# Nanobody mutations against an FeS cluster biogenesis protein

A proline in a loop, beside a glutamate-rich helix, marks this site on an FeS cluster biogenesis domain-containing protein from Lactobacillaceae.

Target sequence: MKIEVTEQAQAKLEKYVEADKKILLDLDDGFGRYSDEGTCALLTKFRILVLDEGADLSDYSVHLESPIGTIYFKDSAKAFLDDGMSLKVDPKTQLLVFSNTKEIIDKSVNIIDAK

Starting nanobody: EVQLVESGGGLVQPGGSLRLSCAASGRVSIIFIMAWYRQAPGKGRELVAGITRKGRTNYADSVKGRFTISRDNAKNTLYLQMNSLRPEDTAVYYCAASTRLGLSIGRFSEENFAYWGQGTLVTVSS

Predicted structure:
Amino acid sequence: MKIEVTEQAQAKLEKYVEADKKILLDLDDGFGRYSDEGTCALLTKFRILVLDEGADLSDYSVHLESPIGTIYFKDSAKAFLDDGMSLKVDPKTQLLVFSNTKEIIDKSVNIIDAK
Amino acid sequence: EVQLVESGGGLVQPGGSLRLSCAASGRVSIIFIMAWYRQAPGKGRELVAGITRKGRTNYADSVKGRFTISRDNAKNTLYLQMNSLRPEDTAVYYCAASTRLGLSIGRFSEENFAYWGQGTLVTVSS
């Protein structure tokens, strides 16, 4: 399964990819190993988690092929996946934007270096 | 798009040195990775050395310690310093560029490069 990552989005992740970090496109729903405890499942919010190479990825069994390598994805969030997913950069805010063929899923995806 | 023009090839004796240059033009700000490939007569094209925009390098085992890849991002120019040249280094040398960062494994594989120069011939002969 593939996700488009524009050159501008690749540039935002370049240093992590060159350092061989693991890149997760993470639904922040209050569940799973790396979720914030206070997050409410009523609000759809995604983030890019950057983890060290040896991090436990057992909750992230869905693998997205991309120009920056494998992007790890929560199995529990697979309903958002389709054939036309993308990560782009909003030219005004400079934040990452996650979309699929149906909608813009999250206009303000932050990058979190969690180690 | 991106255009690549190699220069600096020629005839050199074994043990000699040569410096290749590759000038990039067009949409150069989106080039993440550059590499030198070579193709000897009757052989497939092989990676010689690659370099990322941040300066991380990869070398073929056959050239380690003899060749040095570098890039000048301000001039959009890729270089290959070739020292201690051997007859088996005789080949057409190609500059290649990618707008994809790629996986850390396979980052410098041929399929990751969409842009190629026309090549410059290096002949090493006694």

All structures here are modelled, and every binding outcome is predicted from them rather than measured. Numbering is sequential along each chain, with no antibody scheme. Mutations are made in the parent, meaning the best nanobody so far.

## Trial 1: L to N at position 103

Problem: What follows from making this CDR3 residue polar?

Solution: The variant ranks far higher and becomes the parent. The starting nanobody has no reliable placement, whereas this one docks with N103 grazing target I68 and G69. Such light contact explains little, though asparagine may suit a partly exposed position better than leucine.

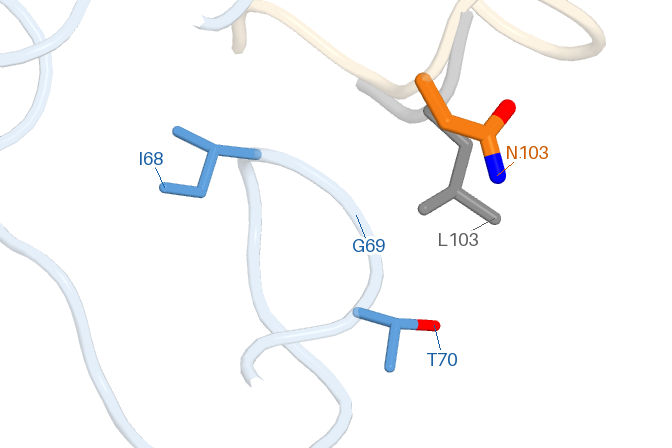
L to N at position 103, with the old side chain gray, the new one orange, and target I68, G69 and T70 blue. The close-ups each come from a single predicted structure, whose polar contacts are dashed; the text follows the consensus of the predictions, so the two can differ.

## Trial 2: I to P at position 105

Problem: Does a rigid proline here in CDR3 matter?

Solution: Predicted binding is essentially unchanged, and the parent stays. Neither residue touches the target consistently, although binder L101 stops resting against target Q10.

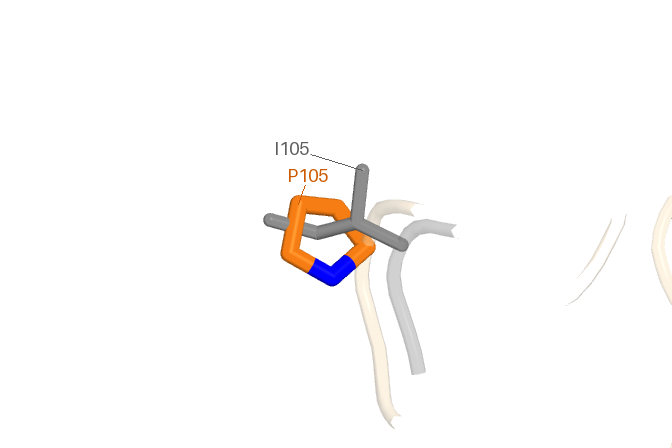
I to P at position 105, with no target residue near enough to draw.

## Trial 3: K to S at position 54, N to L at 103, R to T at 107

Problem: How does this combination across CDR2 and CDR3 fare?

Solution: It ranks far lower and no longer docks reliably. In the parent, K54 lies against target E14 and E18, N103 grazes target I68 and G69, and R107 hydrogen-bonds to the backbone of target V17. Restoring the starting leucine is a plausible cause, but the mutations are not separated.

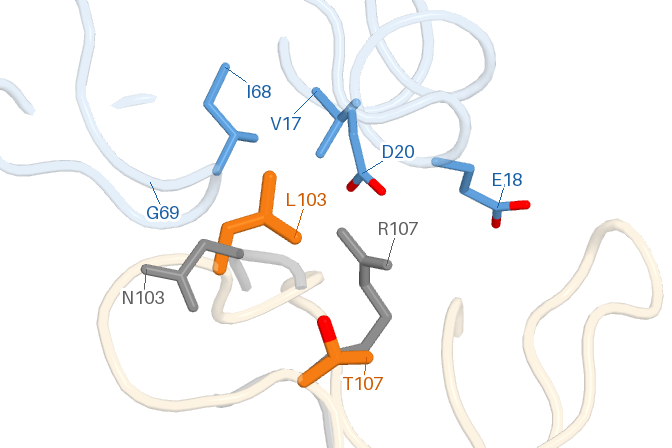
N to L at position 103 and R to T at 107, overlaid on the parent's pose near target V17, E18, D20, I68 and G69.

## Trial 4: G to I at position 102

Problem: What happens when this CDR3 glycine gains a branched side chain?

Solution: Predicted binding is greatly reduced. Binder G102 forms a backbone-to-backbone hydrogen bond with target P67, while the variant finds no convincing placement. Isoleucine probably obstructs that close approach or disfavors the loop's shape.

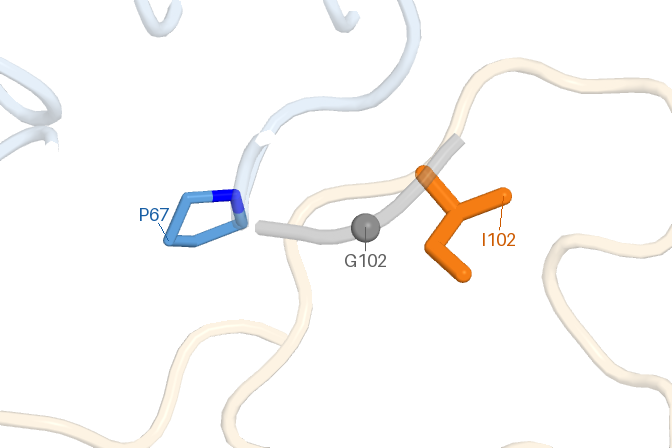
G to I at position 102, beside target P67.

## Trial 5: T to N at position 99

Problem: How does an amide compare with a hydroxyl at this CDR3 position?

Solution: Predicted binding is improved, and N99 is carried forward. Like threonine, it rests against target E7 and hydrogen-bonds through its backbone to target Q10. It also adds a hydrogen bond to E7, probably because the amide reaches the carboxylate more easily.

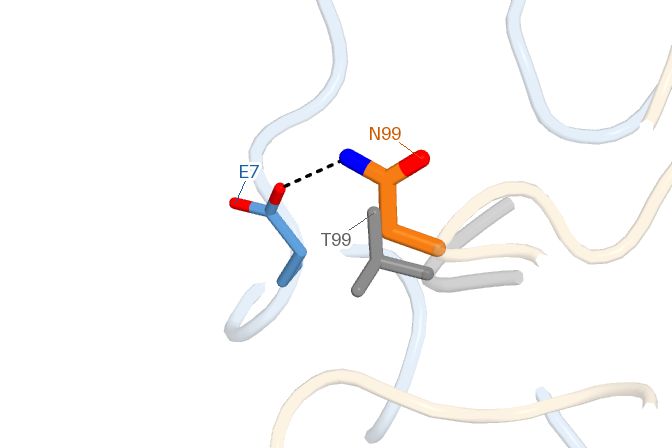
T to N at position 99, beside target E7.

## Trial 6: G to P at position 102

Problem: What does exchanging flexibility for rigidity do here in CDR3?

Solution: The variant ranks far lower. P102 only brushes target V17 and P67, and binder positions 101 and 102 both lose their backbone bonds to P67. Binder L101 also leaves target I68, and new contacts with target E14, E18 and D20 do not compensate. Proline lacks a backbone NH and restricts the loop, which likely spoils the pairing.

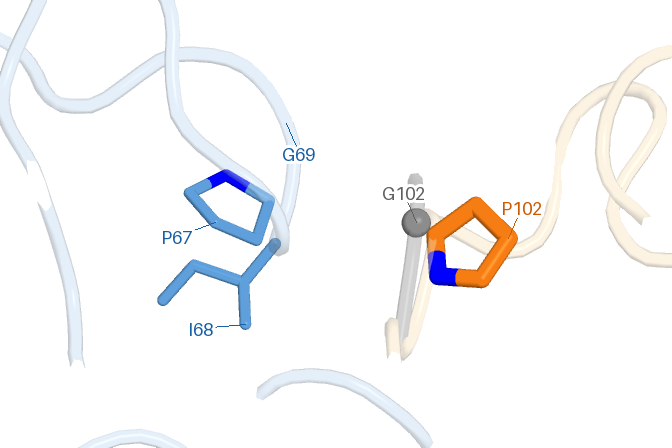
G to P at position 102, near target P67, I68 and G69.

## Trial 7: K to R at position 54, I to P at 105, R to H at 107

Problem: What is the joint effect of these CDR2 and CDR3 mutations?

Solution: The variant ranks higher and becomes the parent. R54 keeps lysine's contacts with target E14 and E18, reaches target K15 and forms a salt bridge with E18. P105 now settles against target V17 and E18, which R107 had grazed, while H107 makes no lasting contact. The salt bridge is an attractive explanation, but no mutation can take sole credit, and P105 alone was neutral earlier.

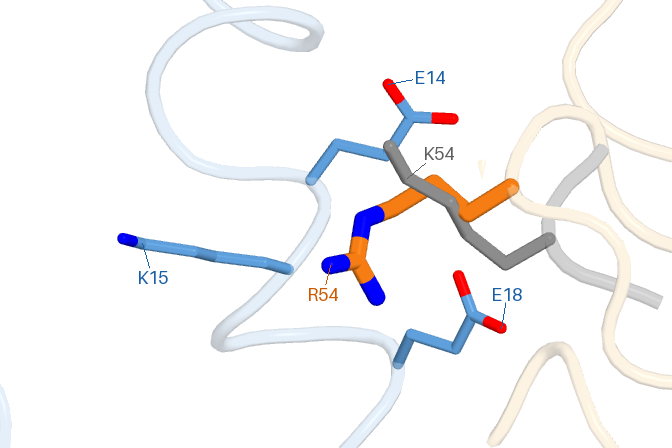
K to R at position 54, beside target E14, K15 and E18.

## Trial 8: N to Y at position 99

Problem: How does a large aromatic residue fare at this CDR3 position?

Solution: It is expected to reduce affinity sharply. The hydrogen bond from binder N99 to target E7 disappears, along with any dependable docking. Tyrosine may be too bulky for a space that accepts threonine or asparagine.

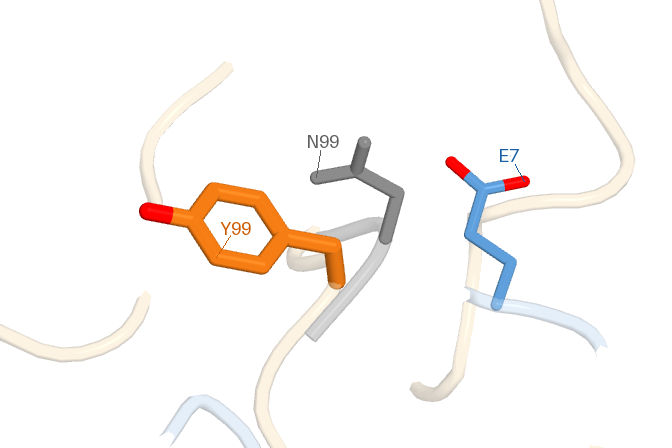
N to Y at position 99, overlaid on the parent's pose near target E7.

## Trial 9: F to L at position 32

Problem: What comes of a smaller hydrophobic side chain in CDR1?

Solution: The design ranks far lower, with no reliable placement. Binder F32 lies across target E7, Q10, A11 and E14, and leucine probably cannot cover this helix face as the broad ring does.

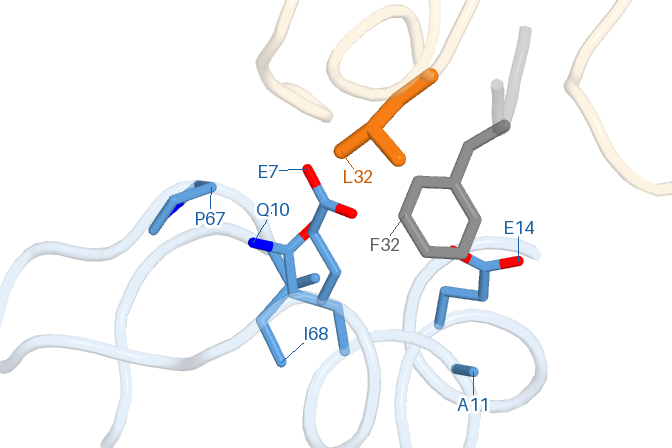
F to L at position 32, near target E7, Q10, A11 and E14.

## Trial 10: T to H at position 52

Problem: What changes with an imidazole ring at this CDR2 position?

Solution: Predicted binding is strongly reduced. H52 still touches target E18 but loses threonine's hydrogen bond to it, and binder P105 leaves target V17 and E18. New contacts with target D20 do not compensate, suggesting that the compact hydroxyl fits this spot.

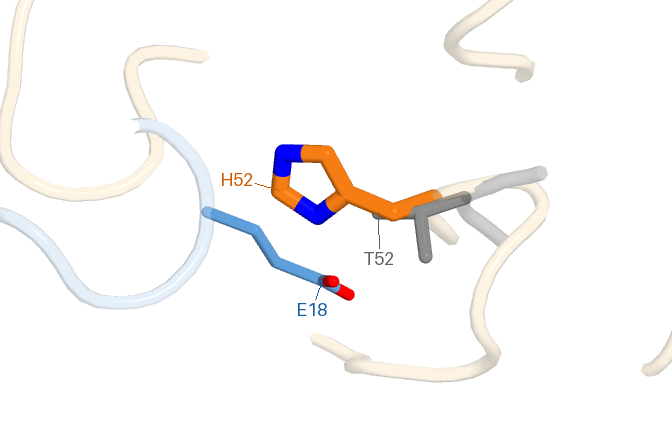
T to H at position 52, beside target E18.

## Trial 11: R to Y at position 53

Problem: How does a neutral aromatic compare with this CDR2 arginine?

Solution: It ranks far lower. Y53 stays against target E14 but cannot form arginine's salt bridge, so the positive charge appears to matter beyond simple contact.

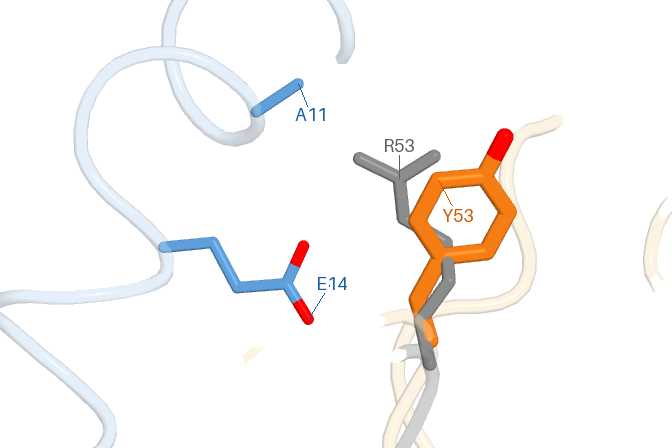
R to Y at position 53, near target A11 and E14.

## Trial 12: R to A at position 100

Problem: What does trimming this CDR3 side chain do?

Solution: The mutation is expected to reduce affinity greatly. Both arginine and alanine rest against target P67, so the contacts do not explain the drop.

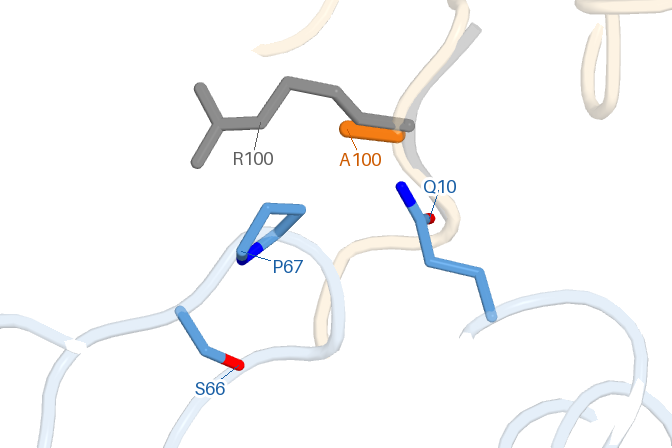
R to A at position 100, near target Q10, S66 and P67.

## Trial 13: R to W at position 54

Problem: What results from placing tryptophan here in CDR2?

Solution: Predicted binding is severely reduced, and docking becomes uncertain. Binder R54 lies along target E14, K15 and E18 and pairs with the charge of E18. A rigid, neutral indole gives up that salt bridge and may also crowd the helix.

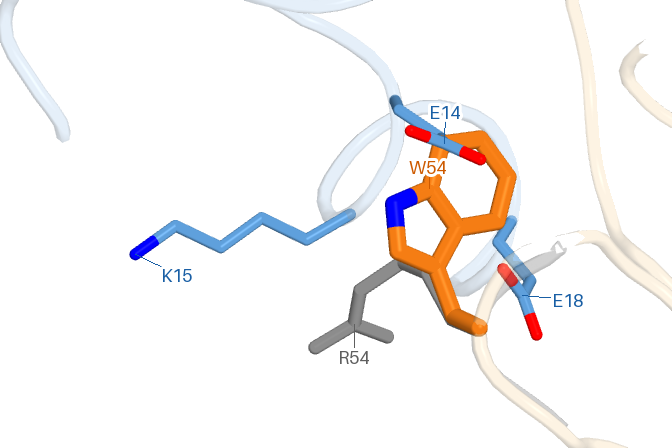
R to W at position 54, overlaid on the parent's pose near target E14, K15 and E18.

## Trial 14: S to H at position 29, S to Y at 104, P to F at 105

Problem: How do these aromatic rings in CDR1 and CDR3 fare together?

Solution: The variant ranks lower. H29 hydrogen-bonds to target E7, which serine only grazed. However, Y104 trades a hydrogen bond to target D20 for packing against target E18 and D20, and F105 merely brushes D20, abandoning proline's contacts with target V17 and E18. The CDR3 losses may outweigh the CDR1 gain.

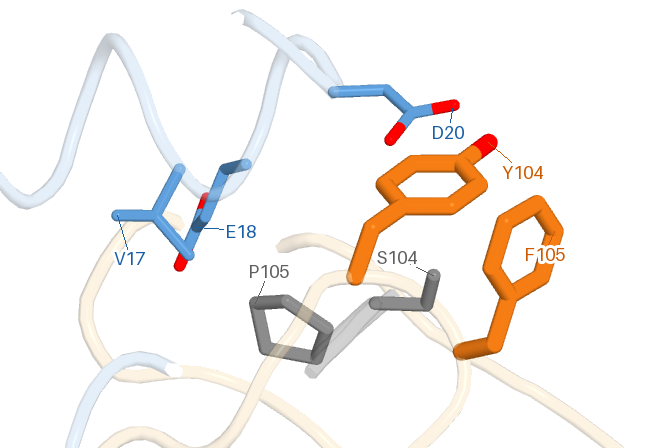
S to Y at position 104 and P to F at 105, near target V17, E18 and D20.

## Trial 15: I to V at position 30, F to P at 32, S to Y at 104

Problem: What happens when these CDR1 residues shrink and a CDR3 residue grows?

Solution: Predicted binding is greatly reduced, and the nanobody shifts. V30 loses isoleucine's backbone hydrogen bond to target E7, P32 gives up phenylalanine's hold on the helix, and Y104 loses serine's bond to target D20. New hydrogen bonds elsewhere do not compensate. Trial 9 suggests that losing F32 could be enough.

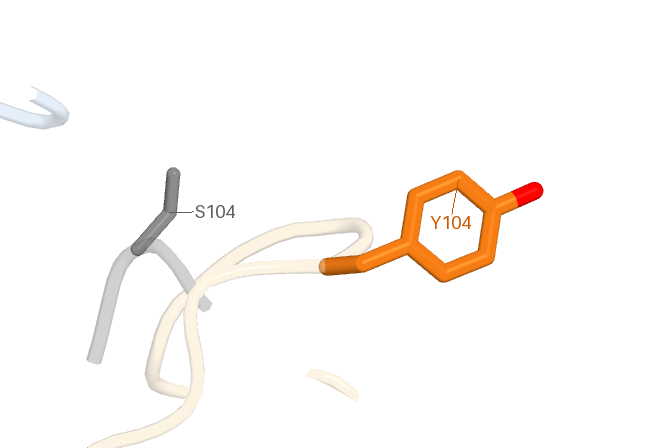
S to Y at position 104, with the parent overlaid on the new pose and no target residue near enough to draw.

## Trial 16: S to T at position 29, R to L at 54, N to T at 99

Problem: What does this set, with a mutation in each CDR, do?

Solution: It ranks lower. T29 gains a hydrogen bond to target E7 while T99 loses one. L54 still lies against target E14, K15 and E18, but without the salt bridge, and binder L101 loses its backbone bond to target P67. These lost polar interactions may share responsibility.

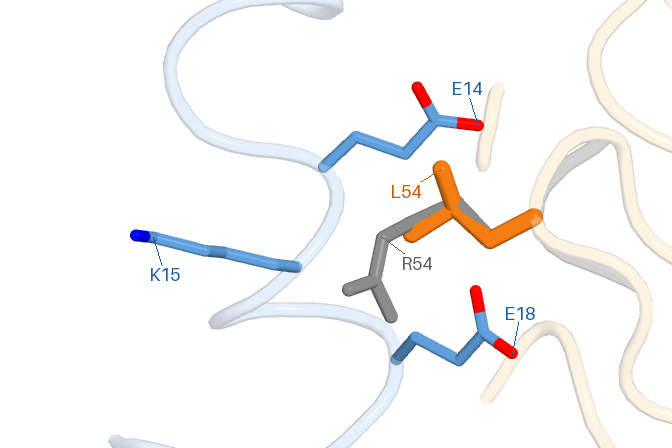
R to L at position 54, beside target E14, K15 and E18.

## Trial 17: I to T at position 30

Problem: How does a smaller, polar residue fare at this CDR1 position?

Solution: Predicted binding is reduced. T30 still touches target E7 but loses the backbone hydrogen bond to it. Farther away, binder S104 loses its bond to target D20 and P105 leaves the helix, despite new contacts from binder R56 and H107. Isoleucine may help seat the whole interface.

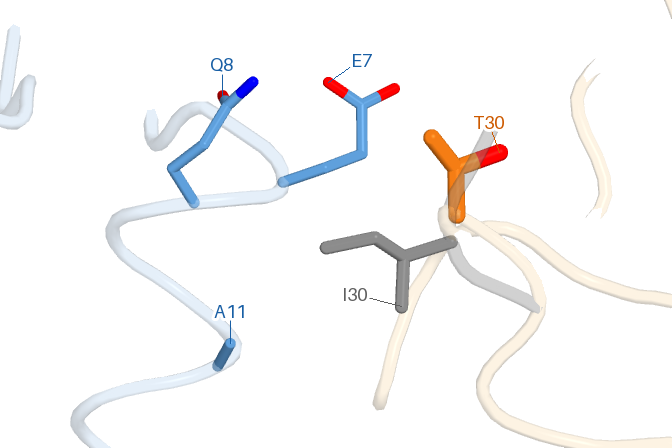
I to T at position 30, near target E7, Q8 and A11.

## What this target wants from a binder

The best design comes from trial 7 and ranks far higher than the start. It carries K to R at position 54, T to N at 99, L to N at 103, I to P at 105 and R to H at 107.

Final nanobody: EVQLVESGGGLVQPGGSLRLSCAASGRVSIIFIMAWYRQAPGKGRELVAGITRRGRTNYADSVKGRFTISRDNAKNTLYLQMNSLRPEDTAVYYCAASNRLGNSPGHFSEENFAYWGQGTLVTVSS

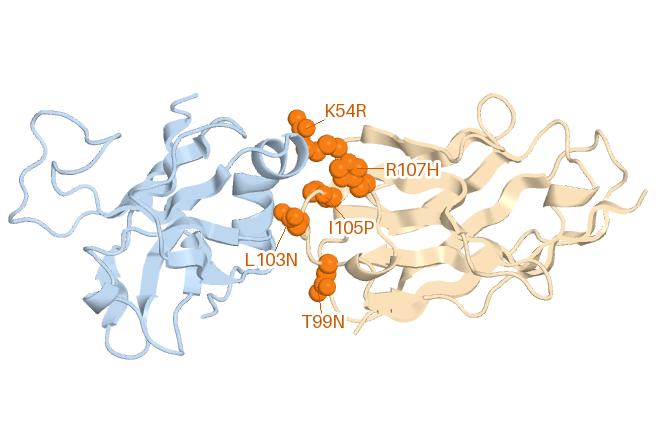
The final complex, with the target pale blue, the binder pale orange and side chains that differ from the start as orange spheres.

Along the acidic helix, the predictions favor positive charges and compact hydrogen-bond donors. Binder R53 and R54 pair with target E14 and E18 respectively, while binder T52 and R56 also hydrogen-bond to E18. Binder N99 and the backbone of I30 hold target E7, and the ring of binder F32 covers the helix face.

In CDR3, they favor L101 and G102 for backbone pairing with target P67, with R100 alongside. They also prefer asparagine to leucine at 103. Binder S104 bonds to target D20 and P105 rests on target V17 and E18, though neither benefit is isolated.

The changes to avoid, on these predictions, are aromatic replacements at binder positions 52, 53, 54 and 99, smaller residues at 30, 32 and 100, and bulk or rigidity in place of G102.